# Substitutions in a minibinder against a nucleoside diphosphate kinase-like protein

The target is a nucleoside diphosphate kinase-like protein from Cecidomyiini, a tribe of gall midges.

Target sequence: MSSSNVANKRELTLIILKPDAVQRGLIGKIIQRFEQKGLKLLALKLMMANEELLKEHYIEHANRHFFNPLLKFMSSGPVVPMVWEGLNAVKIAPKGKSDPSLSAPGTIRGDLSVDIERNLILGSDSVEAALREIDLWFKKEEMIKWSQNSNDIL

The starting design is a 68-residue minibinder whose two helices are joined by a loop.

Starting sequence: MSRFSRPDRRGEYEELLEELEEIEEEEKEVTEKFQRGFFSPKEYAVLQKLFKEEKEELRRRLREVARQ

The predicted pose of the binder on its target:
């Protein structure tokens, strides 16, 4: 009975398709992979990311030498930020991880097809990071709360 | 005169060494992240060029300060 409370917690994760993913026309293929993992799409948009937004997103790297080149790359063309919901969404989302403890050898890399490189996808490293990042990239009204289960209707 | 030791010059040498070491640590971090898929090949190439150029400049400055 108490374990049902933990199982009912739905995680959110932020996923951003990088400029090279958009340039290669991979938006649809990547969305398909996320739906195949059982994740539910709550928000998505095509946008140009400005410097202020990217500085906030990458703030933990602000003192790194690679910080400014990273901002320049991510602002070099359109990106597609998305919000996905699901149990354990942060861990099971098919993307590269910045934290080695979250990238168990072979698991994430083995889930992507050879025609979609996970290097083209930016994702949240933790639930706490996901919540902060979603608030940076999306307004509340851009996110849609909906249900897949027919039992949730009237 | 030739043995002139200024605190700013000695501190500059140590600061340059620390900066070079930081860049080398960042280069290792970036390479590891690339192998895990965090950076795209284009991102990685840009970052590797940055590291190469910064290390060359720091090494040049270290040699210049050491001459004094």

The site includes target residues Asp20, Phe66, Pro69, Leu70, Phe73, Arg118, Asn119 and Leu120 in helices, and Lys18, Arg64, His65, Gly96 and Lys97 in loops. All structures and outcomes here are computed predictions, not laboratory measurements. Each design alters the running best, initially the starting design, and is compared with it.

## E56V

Binder Glu56, in the second helix, has no steady target contact. Carrying E56V, the binder forms a predicted interaction that roughly matches that of the running best. Valine makes no steady contact either, which probably explains the indifference. It is not kept.

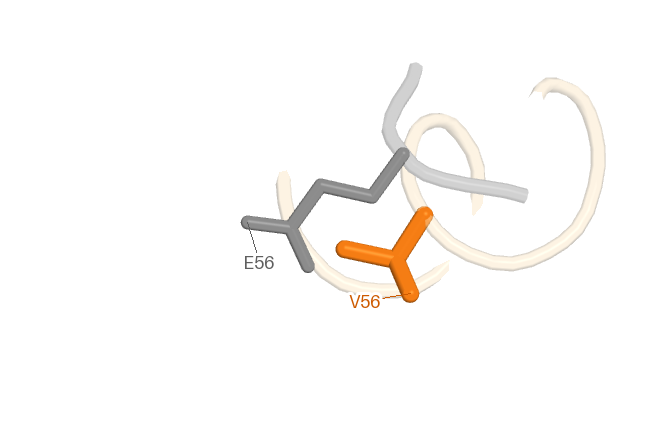
E56V, with the old side chain gray and the new one orange; target residues, blue in these close-ups, are too distant to be drawn here. Throughout, dashed lines are the polar contacts of just the one model drawn; the text counts only contacts that most of the models share.

## F38W

Binder Phe38, in the loop, packs against target Lys97, Ser98 and Leu122, and its backbone hydrogen-bonds to target Lys18. The F38W substitution is about neutral for predicted affinity and is not kept. Tryptophan loses the packing but preserves the backbone bond, suggesting that the packing contributes little.

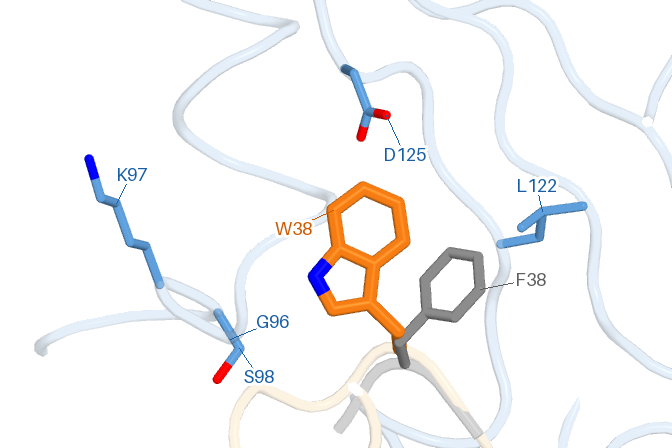
F38W beside target Lys97, Ser98 and Leu122.

## E43A and L47A

In the second helix, binder Glu43 forms a salt bridge with target Lys18 and packs against it and Phe73, while binder Leu47 touches target Phe66. If both become alanine, binding is likely to be far poorer. No reliable bound arrangement emerges, and the pair is dropped. Losing both a charge pair and nonpolar bulk may be responsible, but the effects cannot be separated.

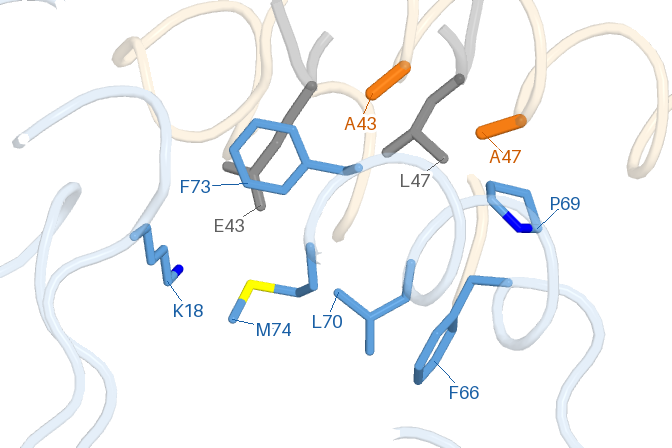
E43A and L47A near target Lys18, Phe66, Leu70 and Phe73.

## S40T and L47Y

Binder Ser40, in the loop, hydrogen-bonds to target Asp20, and binder Leu47 rests against target Phe66. S40T with L47Y leaves a much weaker predicted binder, with no dependable placement on the target, and is discarded. Threonine's extra methyl or tyrosine's large ring could crowd the interface.

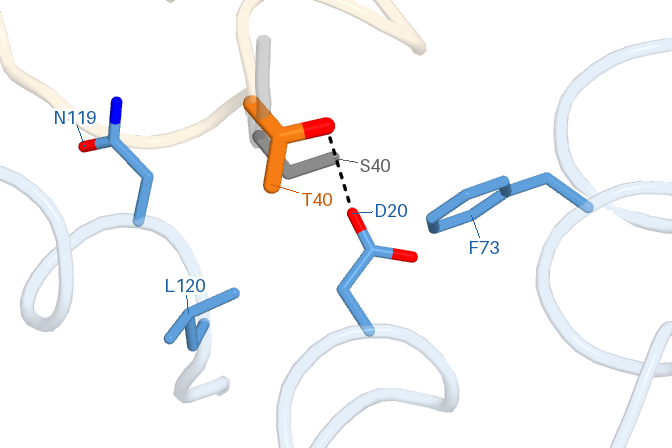
S40T near target Asp20, Asn119 and Leu120.

## E26F

Binder Glu26, in the first helix, packs against target Arg64, His65 and Phe66 and hydrogen-bonds to the side chain and backbone of His65. Carrying E26F, the binder forms a far weaker predicted interaction than the running best. The model cannot place it confidently, plausibly because a phenyl ring cannot replace the carboxylate's hydrogen bonds. Glu26 stays.

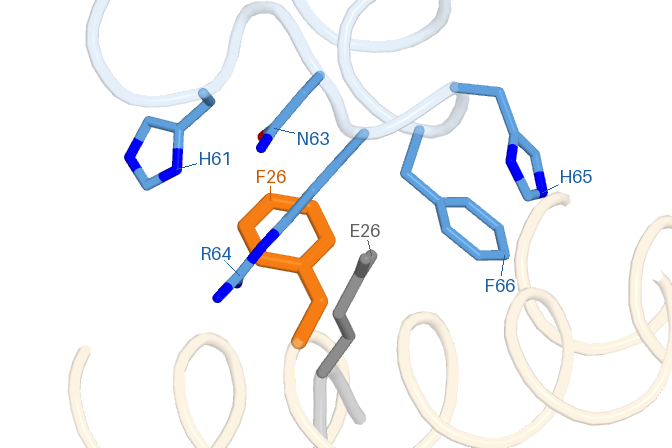
E26F beside target Arg64, His65 and Phe66.

## E26D

Binder Glu26 reaches target Arg64, His65 and Phe66, and aspartate carries the same charge on a side chain one carbon shorter. The E26D substitution reduces predicted affinity and is not adopted. The bound arrangement is uncertain; in this sequence context, the shorter acid may reach His65 less easily.

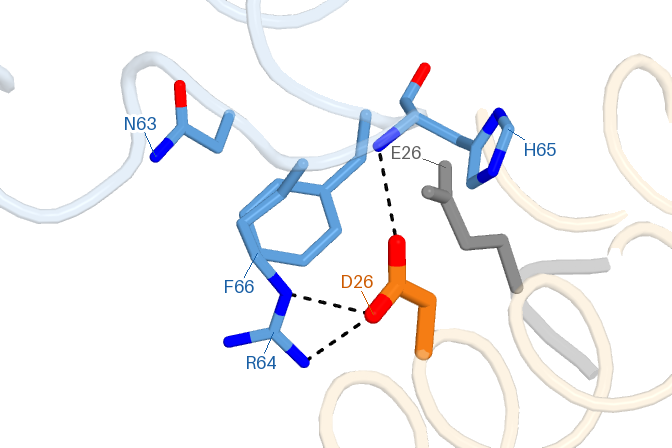
E26D beside target Arg64, His65 and Phe66.

## F38I and P41A

Binder Phe38 contacts target Lys18, Lys97, Ser98 and Leu122, while binder Pro41, starting the second helix, only grazes target Asn119. If F38I and P41A are made, binding is likely to be comparable, so neither is kept. Ile38 retains only the backbone bond to Lys18. The Ala41 backbone bonds to target Glu117, and binder Leu47 gains contact with target Pro69. Gains may offset losses, or all may be minor.

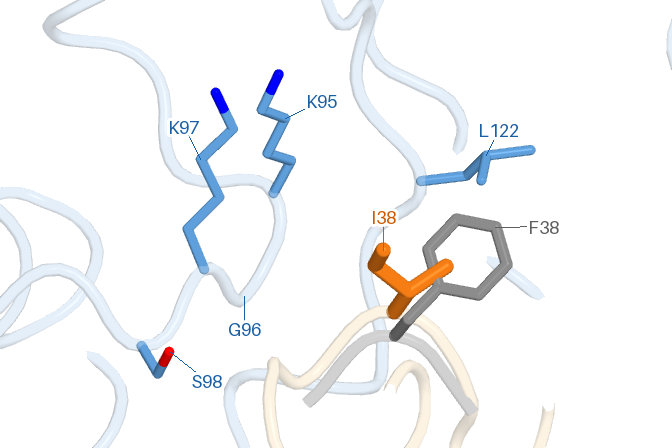
F38I near target Lys97, Ser98 and Leu122.

## E54Q

Binder Glu54, in the second helix, packs against target His65. E54Q leaves a stronger predicted binder, which becomes the running best. Glutamine maintains that packing, while binder Phe39 gains contact with target Leu70 and binder Leu47 loses target Phe66. These shifts do not clearly explain the gain. A neutral amide may be easier to accommodate beside His65, where binder Glu19 and Glu26 already supply negative charge.

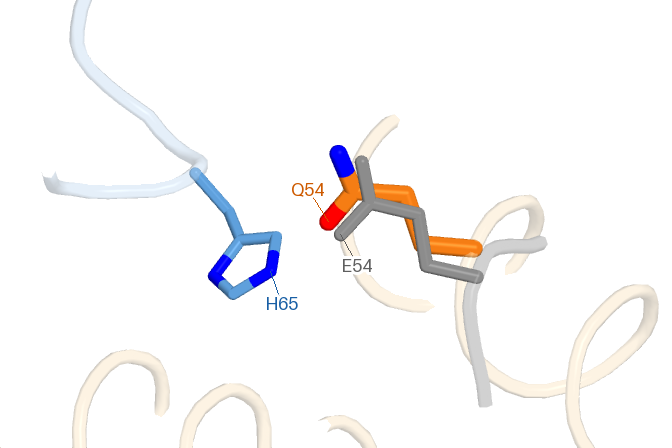
E54Q beside target His65.

## E26V

Binder Glu26 hydrogen-bonds to target His65 and lies against target Arg64 and Phe66. Carrying E26V, the binder forms a far weaker predicted interaction than the running best, and valine is rejected. No trustworthy complex emerges. Valine and phenylalanine differ greatly in size, so their shared lack of a polar group is the likelier cause.

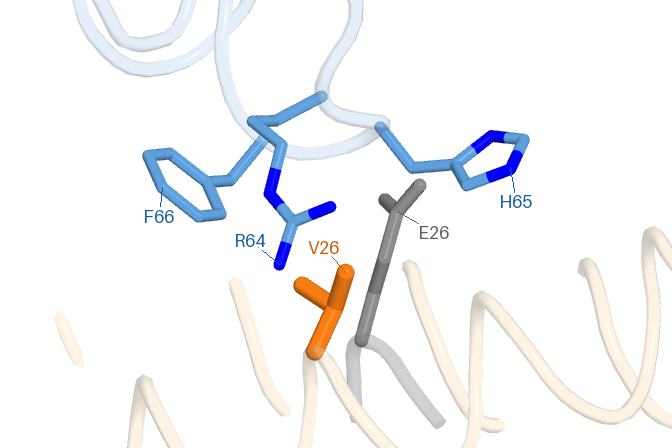
E26V beside target Arg64, His65 and Phe66.

## L50Y

Binder Leu50, in the second helix, packs against target Phe66 and Pro69. The L50Y substitution enhances predicted affinity and joins E54Q in the running best. Tyrosine preserves that packing, extends it to target His65 and hydrogen-bonds to the His65 backbone, which may account for the gain. Elsewhere, binder Glu22 meets His65 and the binder Gln35 backbone bonds to target Ser98, while binder Glu19 loses its bond to His65 and Gln54 its packing there.

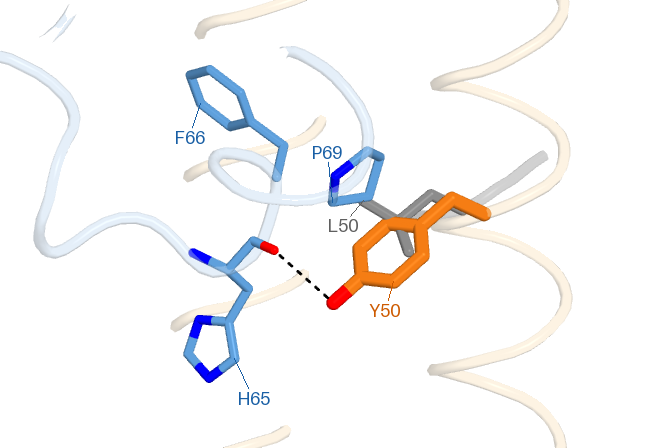
L50Y beside target His65, Phe66 and Pro69.

## E43K and Y50Q

Binder Glu43 pairs with target Lys18 and touches Phe73, and binder Tyr50 spans target His65, Phe66 and Pro69. If E43K and Y50Q are made, binding is likely to be far poorer. The binder has no reliable placement, and both are dropped. Repulsion between the new lysine and target Lys18 is a plausible cause, although Y50Q may contribute.

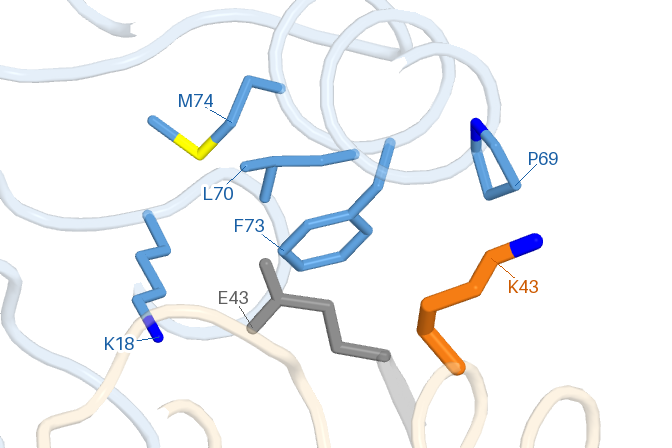
E43K near target Lys18, Leu70 and Phe73.

## F34A and E43F

Binder Phe34, in the first helix, brushes target Ser98 and Asn119, and binder Glu43 contacts target Lys18 and Phe73. F34A with E43F leaves a much weaker predicted binder, with no convincing complex, and is discarded. Phenylalanine cannot form the Lys18 salt bridge, though removing Phe34 could also disturb the binder's fold.

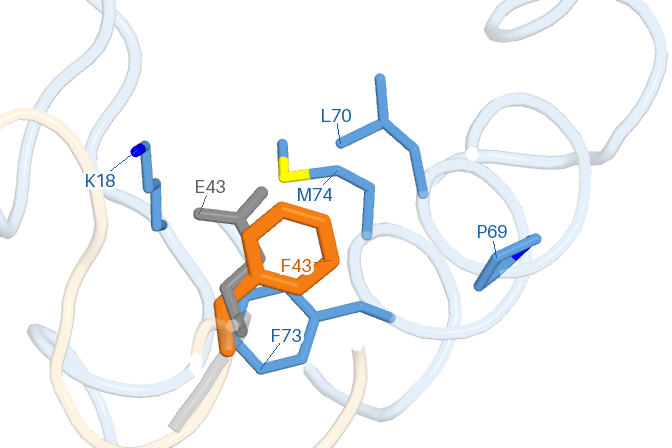
E43F near target Lys18, Leu70 and Phe73.

## F38N and Y50S

In the running best, binder Phe38 bonds to target Lys18 through its backbone, and binder Tyr50 contacts target His65, Phe66 and Pro69. Carrying F38N and Y50S, the binder forms a stronger predicted interaction and becomes the running best.

Asn38 preserves the backbone bond, while Ser50 touches only Pro69. Binder Glu26 gains a salt bridge with target Arg64, binder Glu19 regains its bond to target His65, and binder Val46 meets target Phe73. The recently acquired contacts of binder Glu22 and Gln35 disappear. Smaller side chains may let the helices settle differently, but neither substitution can be credited alone.

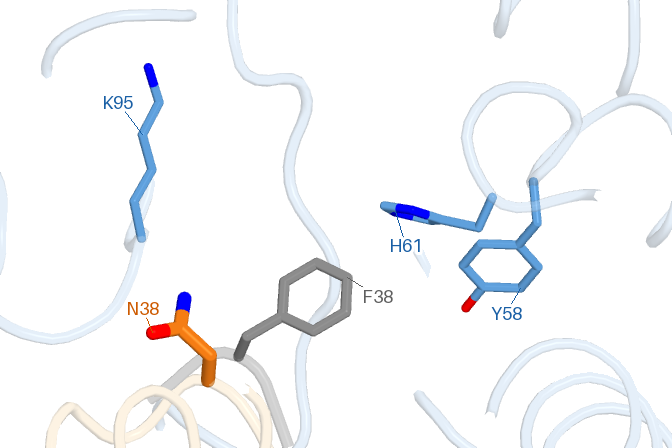
F38N near target Tyr58, His61 and Lys95.

## F51Y

Binder Phe51, in the second helix, packs against target Phe66. The F51Y substitution reduces predicted affinity and is not kept. Tyrosine contacts target His65 instead, and binder Glu19 and Glu26 each lose a hydrogen bond to that histidine. The added hydroxyl may shift the ring and disturb this polar network.

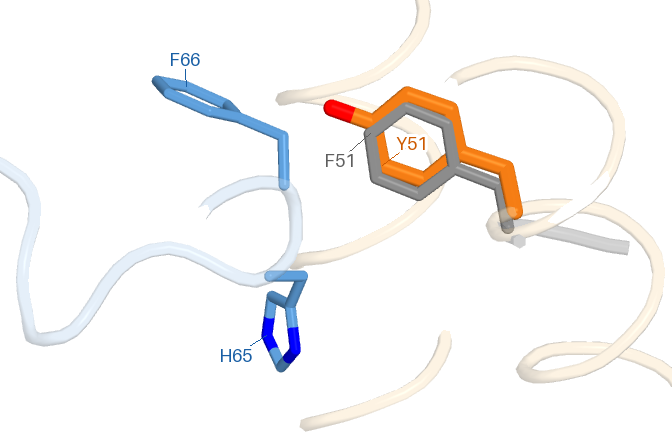
F51Y beside target His65 and Phe66.

## E26D with Asn38, Ser50 and Gln54

Binder Glu26 now packs against target Arg64, His65 and Phe66, forms a salt bridge with Arg64, and hydrogen-bonds to the His65 side chain and the His65 and Phe66 backbones. If E26D is made here, binding is likely to be comparable, so glutamate stays. Aspartate retains everything except the Phe66 backbone bond. Binder Phe51 gains contact with target His65, and binder Glu19 loses it. The contrast with the earlier E26D suggests that tolerance of a shorter acid depends on the surrounding interface.

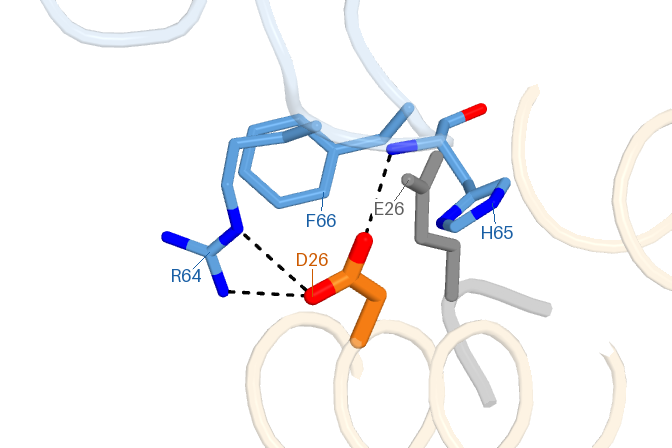
E26D beside target Arg64, His65 and Phe66.

## V46L

Binder Val46, in the second helix, packs against target Pro69 and Phe73. V46L leaves an about equally good predicted binder and is not adopted. Leucine keeps Phe73 but loses Pro69, and binder Phe51 gains contact with target His65. Either aliphatic side chain appears adequate here.

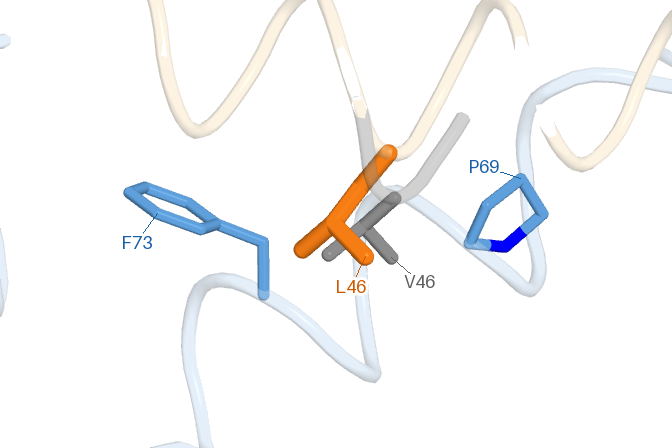
V46L beside target Pro69 and Phe73.

## The resulting complex

The best design overall carries F38N, Y50S (originally Leu50) and E54Q. It is predicted to bind far better than the starting design, with a confidently modelled interface in which binder Gln54 hydrogen-bonds to the target His65 backbone.

Final sequence: MSRFSRPDRRGEYEELLEELEEIEEEEKEVTEKFQRGNFSPKEYAVLQKSFKEQKEELRRRLREVARQ

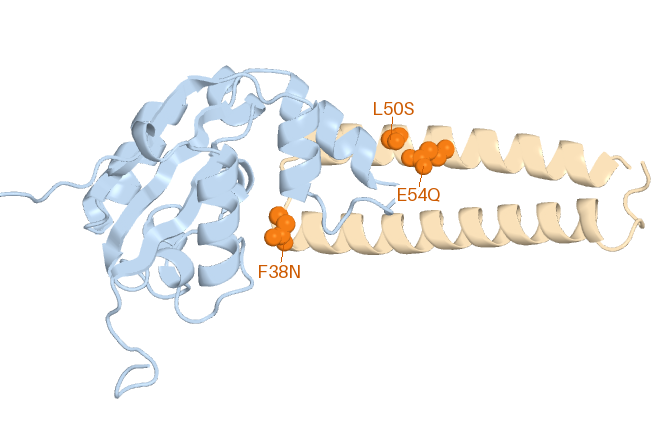
The final complex, with the target pale blue, the binder pale orange and side chains that differ from the start as orange spheres.

## What this target wants from a binder

The predictions favor an acid at binder position 26, facing target Arg64 and His65, with glutamate more dependable than aspartate. Binder Glu19 and Glu29 support this polar patch, though neither was varied. The predictions also favor Glu43 opposite target Lys18, although every unfavorable replacement there came with a second substitution.

Nonpolar binder residues cover target Phe66, Pro69, Leu70 and Phe73: Val30, valine or leucine at 46, Leu47 and Phe51. Neutral glutamine is preferred to glutamate at 54. Position 38 tolerates varied side chains while its backbone holds target Lys18. At 50, tyrosine improves on leucine, and serine with Asn38 does better still.

The predictions disfavor nonpolar residues at 26 and tyrosine at 51. With less certainty, they also argue against removing or reversing the charge at 43, and against disturbing Leu47 or the bond between binder Ser40 and target Asp20.